# Exploring a minibinder interface on a PepSY-like protein

The target is a beta-lactamase-inhibitor-like PepSY-like domain-containing protein from Methylomonas, possibly a single domain of it.

Target sequence: MLALALSGAASQALAQEAPVSDKVRASVLKRHPQATDMQGQLETHFGQQLLEVSFKDAEGQVLHELFRSNGALFTGELVLENPQQVPPMVTETVKANFPDSRIEKAELVVNPNGVGEEYELLIDSANGKWRIAVNDKGEVTSKERR

Starting minibinder, 73 residues: MKEEFLKKLEEIIKKVIPDEEKRKKFFKKFGTTEEFAKKVVKFPKNEAQMKPKLIYLKHVIIMEAAEEEEKNQ

The site includes target strands bearing Gln61, Leu63, Leu78 and Val110, flanked by Arg31, His32, Leu80 and the loop from Asn111 to Gly116. The binder lays its fourth helix across this surface, while its residues 39 to 42 run beside target Gly116 and Glu117.

Every structure and binding effect here is computed, and none is measured. Each variant is compared with the parent, the best design so far, and all mutations are in the binder.

## 1. Position 41

Does isoleucine in place of Val41 help?

Prediction: the modelled interaction is essentially unchanged. This loop valine only grazes target Glu117. Isoleucine rests against it more fully, but to no evident benefit, so the parent stays.

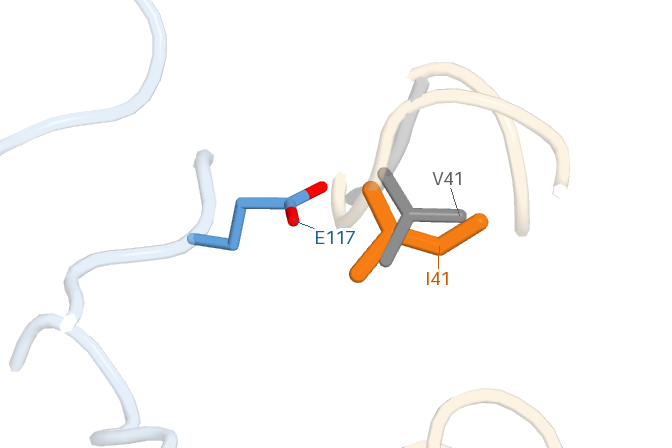
Isoleucine in place of Val41 near Glu117, with the old side chain gray, the new one orange and target residues blue. These views use one predicted model apiece and draw its polar contacts as dashes; the text counts only contacts that most of the models share.

## 2. Position 41

What about methionine in place of Val41?

Prediction: it comes out level and is not kept. Methionine also settles against target Glu117, suggesting that extra hydrophobic bulk earns little beside this charged residue.

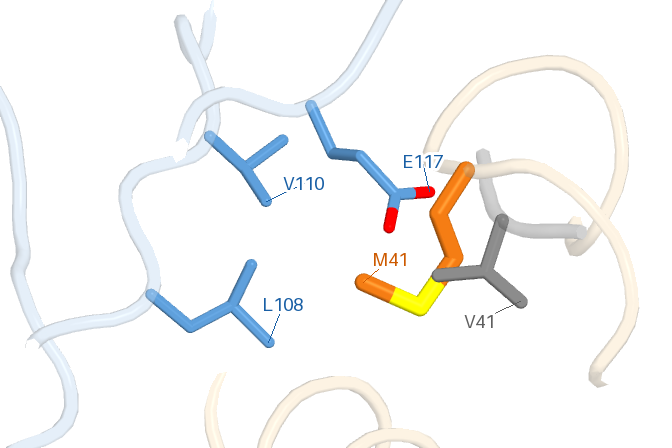
Methionine in place of Val41, with target Leu108, Val110 and Glu117.

## 3. Position 55

How does asparagine in place of Ile55 fare?

Prediction: the modelled interaction gets stronger, and this becomes the parent. From the fourth helix, isoleucine lies against target Gln61 and Leu78, whereas asparagine hydrogen-bonds to Gln61. Binder Tyr56, His59 and Met63 gain contacts as Lys42 and Pro52 lose some. A compact side chain may let the helix seat better.

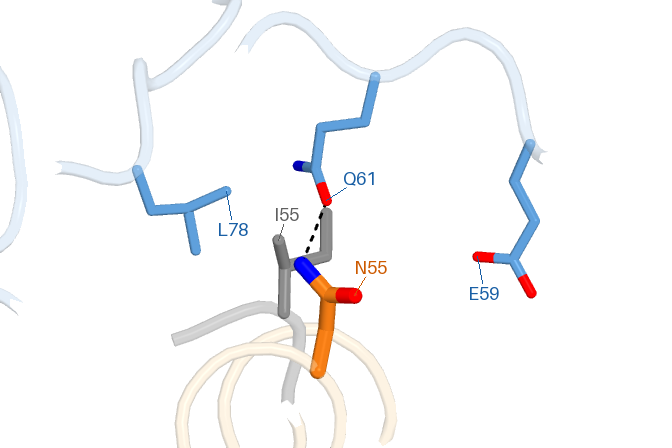
Asparagine in place of Ile55, with target Glu59, Gln61 and Leu78.

## 4. Position 52

What does leucine in place of Pro52 do?

Prediction: predicted affinity is much higher, and the mutation is carried forward. Proline makes no lasting contact in the parent, but leucine reaches target Leu80. Burying these two hydrophobic side chains together probably explains the gain.

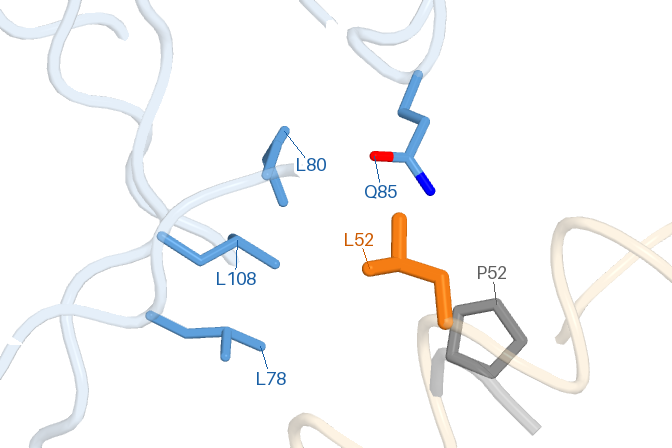
Leucine in place of Pro52, with target Leu78, Leu80, Gln85 and Leu108.

## 5. Position 55

How does tyrosine in place of Asn55 compare?

Prediction: it is disfavored by the calculation, so asparagine stays. Tyrosine trades the hydrogen bond to target Gln61 for one to Asp57 and leans on Gln61 and Leu78. Binder His59 loses target Val110, perhaps because the large ring shifts the helix.

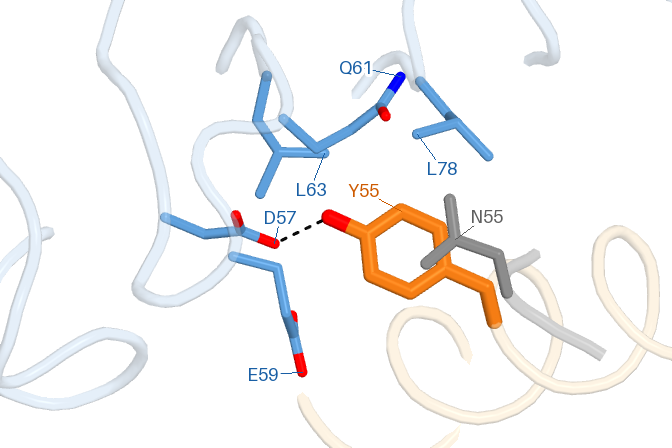
Tyrosine in place of Asn55, with target Asp57, Glu59, Gln61, Leu63 and Leu78.

## 6. Position 62

What follows from lysine in place of Ile62?

Prediction: the modelled interaction gets much weaker, and the variant is dropped. Isoleucine, on the fourth helix, nestles against target Arg31 and His32. Lysine still touches Arg31 and hydrogen-bonds to its backbone, but gives up His32. Lost hydrophobic packing is a likely cause, possibly compounded by a positive charge beside arginine.

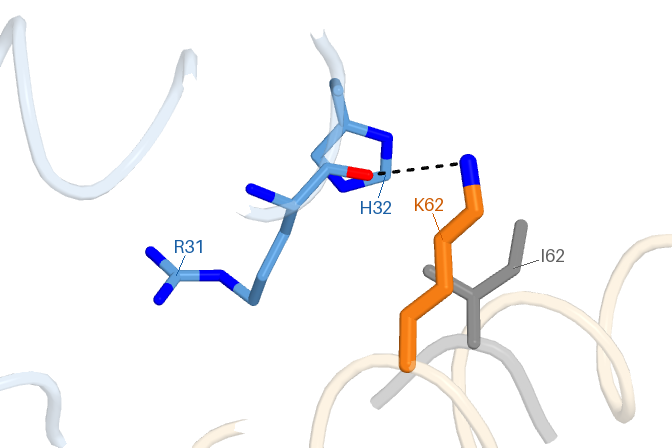
Lysine in place of Ile62, with target Arg31 and His32.

## 7. Position 67

Does valine in place of Glu67 make a difference?

Prediction: the mutation is predicted to be harmless but no improvement, so it is not kept. Late in the fourth helix, glutamate merely brushes target Pro112 and Asn113. Valine sits against Pro112, a contact that seems to matter little.

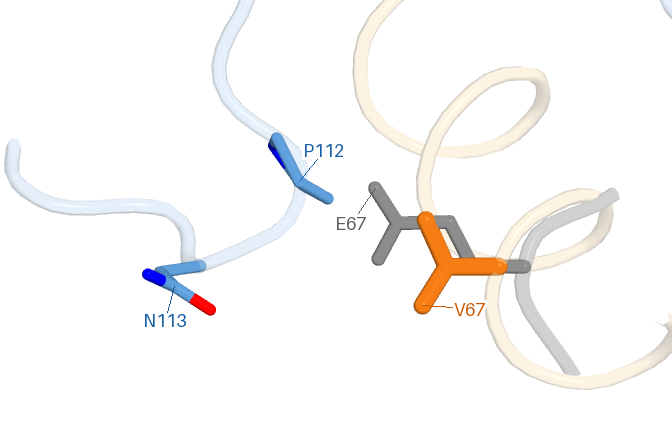
Valine in place of Glu67, with target Pro112 and Asn113.

## 8. Position 63

How does the interface respond to isoleucine in place of Met63?

Prediction: this variant comes out behind and is set aside. Both side chains touch target Leu73, Val110 and Pro112, so the contacts do not explain the loss. Flexible, unbranched methionine may simply fit this hydrophobic patch better.

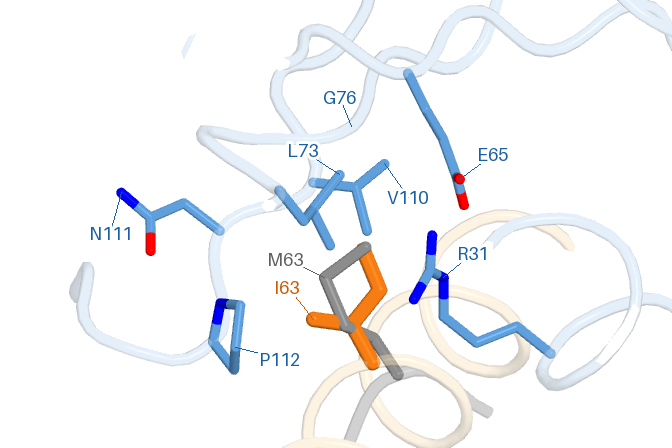
Isoleucine in place of Met63, with target residues including Leu73, Val110 and Pro112.

## 9. Position 63

And lysine in place of Met63?

Prediction: predicted affinity is lower, so methionine remains. The binder adopts a different pose, and lysine finds no stable partner. Although it is flexible too, its charge probably makes it a poor match for target Leu73, Val110 and Pro112.

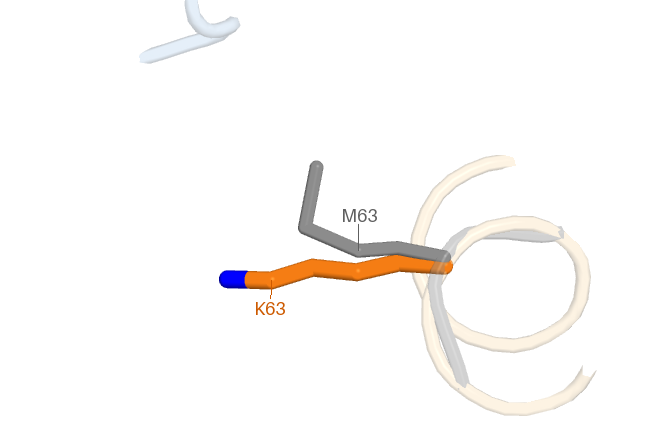
Lysine in place of Met63, with the old binder overlaid on the new pose and no target residue near enough to draw.

## 10. Positions 39 and 55

What happens with phenylalanine in place of Lys39 and glutamine in place of Asn55?

Prediction: the pair is predicted to be harmful, and neither is kept. In the third helix, position 39 exchanges a backbone hydrogen bond with target Gly116 for packing against Gly114. Glutamine preserves the bond to target Gln61 with a longer side chain. Either mutation could be responsible.

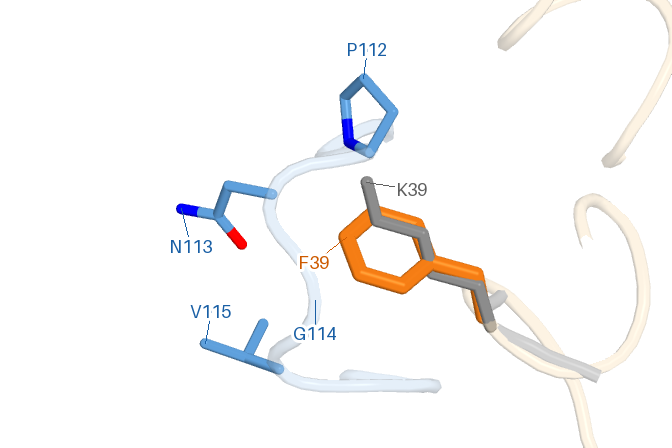
Phenylalanine in place of Lys39, with target Pro112, Asn113, Gly114 and Val115.

## 11. Position 62

What is the effect of asparagine in place of Ile62?

Prediction: it comes out far behind, and isoleucine stays. Asparagine hardly reaches target Arg31 and His32. Since an uncharged replacement also costs so much, lost packing looks like the explanation it shares with lysine.

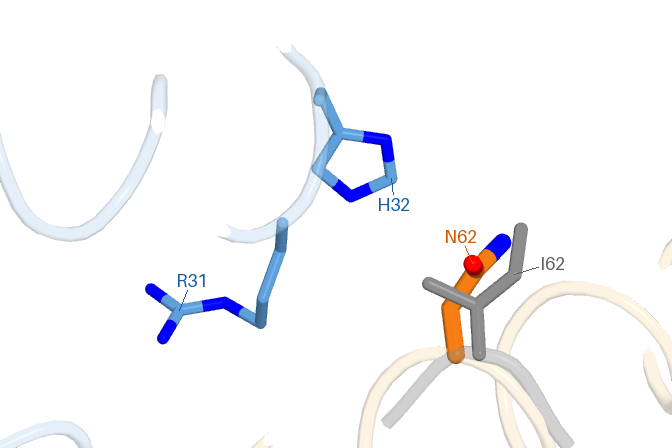
Asparagine in place of Ile62, with target Arg31 and His32.

## 12. Position 30

Does leucine in place of Phe30 matter?

Prediction: the calculation is indifferent, and the parent stands. From the second helix, phenylalanine only skims target Pro112, so little seems to be lost when leucine makes no regular contact.

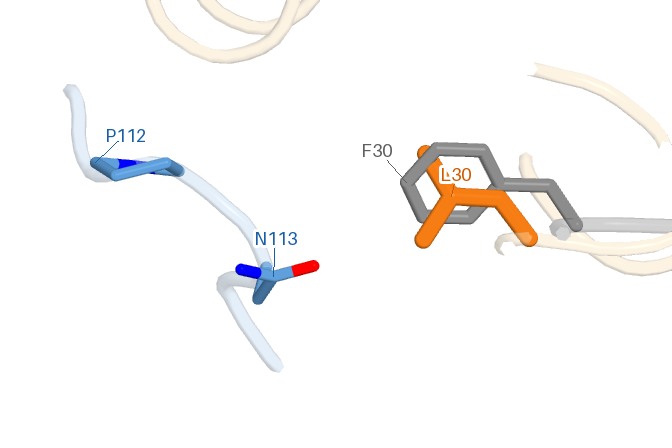
Leucine in place of Phe30, with target Pro112 and Asn113.

## 13. Position 52

How does alanine in place of Leu52 fare?

Prediction: predicted affinity is much lower, so leucine is retained. Alanine touches target Gln85 but loses Leu80, and a new contact between binder Ala48 and target Gln84 does not compensate. A methyl group is apparently too short for this spot.

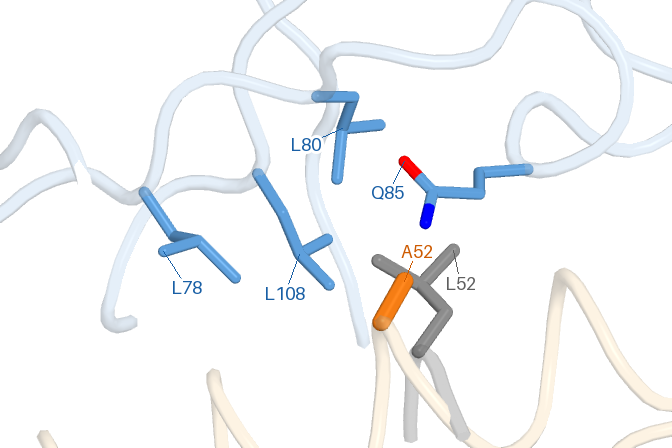
Alanine in place of Leu52, with target Leu78, Leu80, Gln85 and Leu108.

## 14. Position 52

What about glutamine in place of Leu52?

Prediction: the modelled interaction gets weaker, and leucine again stays. Glutamine has the length, yet makes only glancing contact with target Leu80, Gln85, Leu108 and Tyr119. The position seems to need hydrophobic character as well as reach.

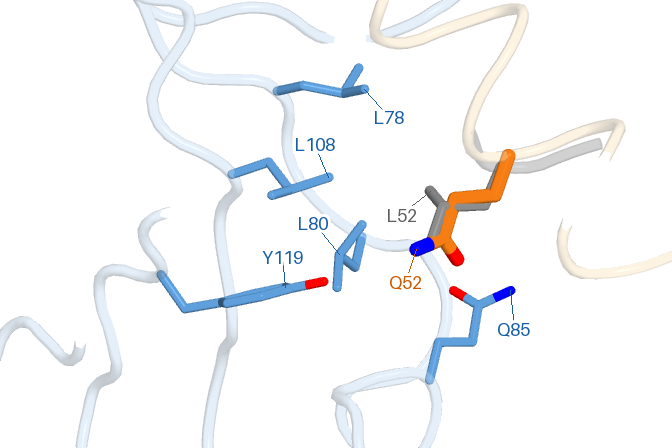
Glutamine in place of Leu52, with target Leu78, Leu80, Gln85, Leu108 and Tyr119.

## 15. Positions 40 and 41

What comes of tyrosine in place of Val40 together with serine in place of Val41?

Prediction: the pair is favored by the calculation and becomes the parent. In the third helix, Val40 only grazes the target, whereas tyrosine lies against target Pro112 and hydrogen-bonds to its backbone. Serine keeps the contact with target Glu117 and adds a hydrogen bond, which suits a carboxylate.

Elsewhere, binder Tyr56 bonds to the backbone of target Gly116 and binder Glu67 to target Asn113, while binder Lys42 loses its hold on target Glu117 and Asp136. Neither mutation can be credited alone.

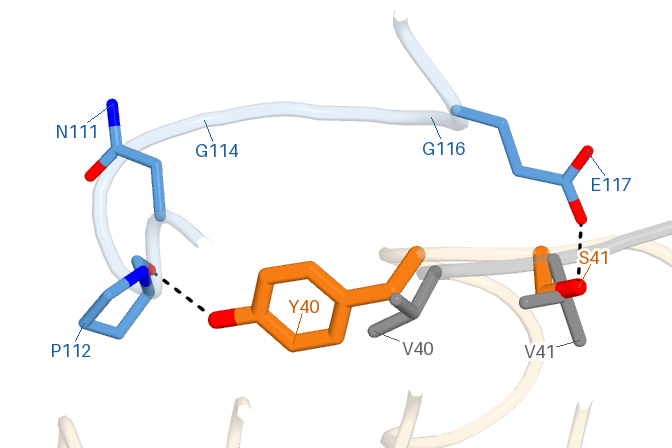
Tyrosine in place of Val40 and serine in place of Val41, with target Asn111, Pro112, Gly114, Gly116 and Glu117.

## 16. Position 66

What does proline in place of Ala66 do?

Prediction: it is strongly disfavored and discarded. Alanine sits against target Arg31. With proline that contact disappears, as does the bond from binder Glu67 to target Asn113. Lacking a backbone hydrogen-bond donor, proline probably distorts this part of the fourth helix.

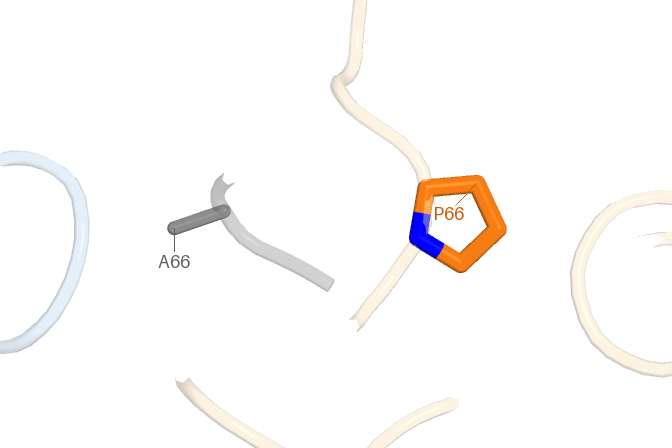
Proline in place of Ala66, with the old binder overlaid on the new pose and no target residue near enough to draw.

## 17. Positions 40 and 55

How do valine in place of Tyr40 and isoleucine in place of Asn55, both starting residues, compare now?

Prediction: the variant comes out behind, so the parent stays. Valine forms a backbone hydrogen bond with target Glu117 but abandons Pro112. Isoleucine touches target Gln61 and Leu78 without a hydrogen bond. The result agrees with the earlier gains but cannot separate the two positions.

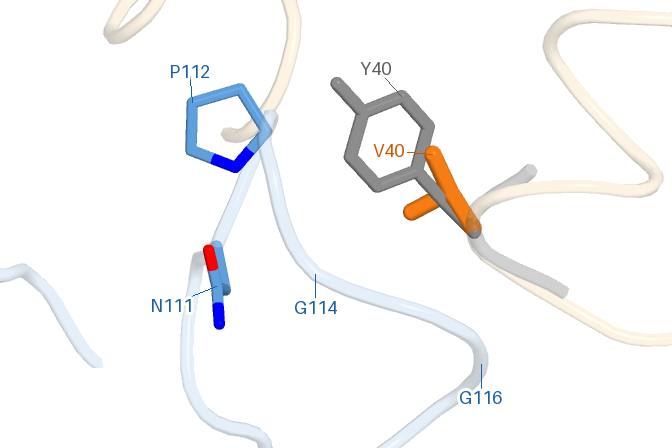
Valine in place of Tyr40, with target Asn111, Pro112, Gly114 and Gly116.

## 18. Position 55

What happens with proline in place of Asn55?

Prediction: predicted affinity is about the same, and asparagine is kept. Proline rests on target Gln61, giving up the hydrogen bond and the contact with Leu78. That bond therefore looks dispensable, and compactness may matter more. Proline may be tolerated because this position lies earlier in the helix.

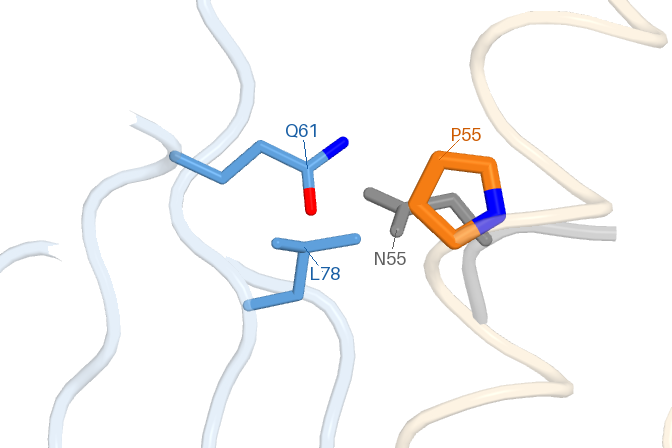
Proline in place of Asn55, with target Gln61 and Leu78.

## 19. Position 67

Does arginine in place of Glu67 change anything?

Prediction: it comes out even and is not adopted. Like glutamate, arginine hydrogen-bonds to target Asn113, and it also touches Pro112. Charge seems unimportant at this edge of the interface.

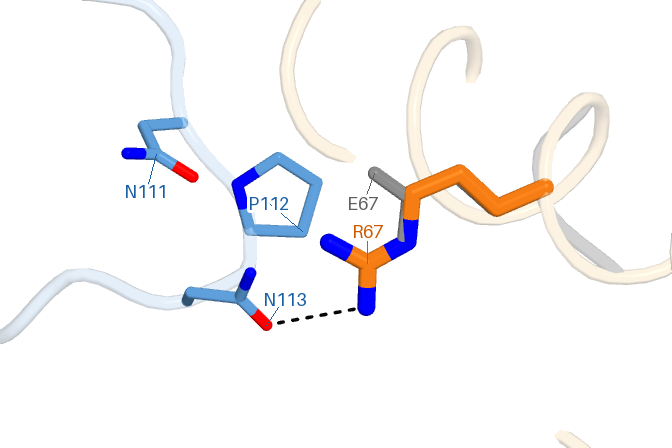
Arginine in place of Glu67, with target Asn111, Pro112 and Asn113.

## What this target wants

The best design carries Tyr40, Ser41, Leu52 and Asn55. It comes out far ahead of the start in the prediction, with a confidently modelled interface.

Final sequence: MKEEFLKKLEEIIKKVIPDEEKRKKFFKKFGTTEEFAKKYSKFPKNEAQMKLKLNYLKHVIIMEAAEEEEKNQ

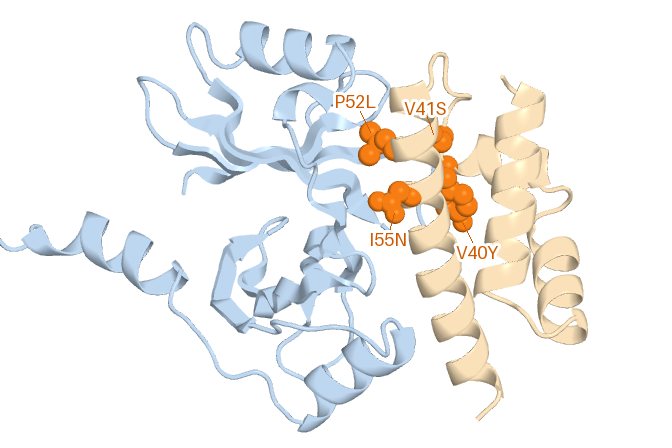
The final complex, with the target pale blue, the binder pale orange and side chains that differ from the start as orange spheres.

The predictions favor hydrophobic anchors along the binder's fourth helix: Leu52 against target Leu80, Ile62 against target Arg31 and His32, and Met63 against target Leu73, Val110 and Pro112. They also favor a compact residue at 55 beside target Gln61, and Tyr40 and Ser41 as a pair facing target Pro112 and Glu117. Binder Tyr56 on target Leu108 and Val110, and salt bridges from binder Lys53 and Lys58 to target Glu117 and Glu59, persist in the model but remain untested.

The calculation disfavors polar or charged residues at the anchors, short ones at 52, isoleucine at 63, bulk at 55 and proline at 66. The mutations tried at 30 and 67, and larger hydrophobic residues at 41, make little predicted difference.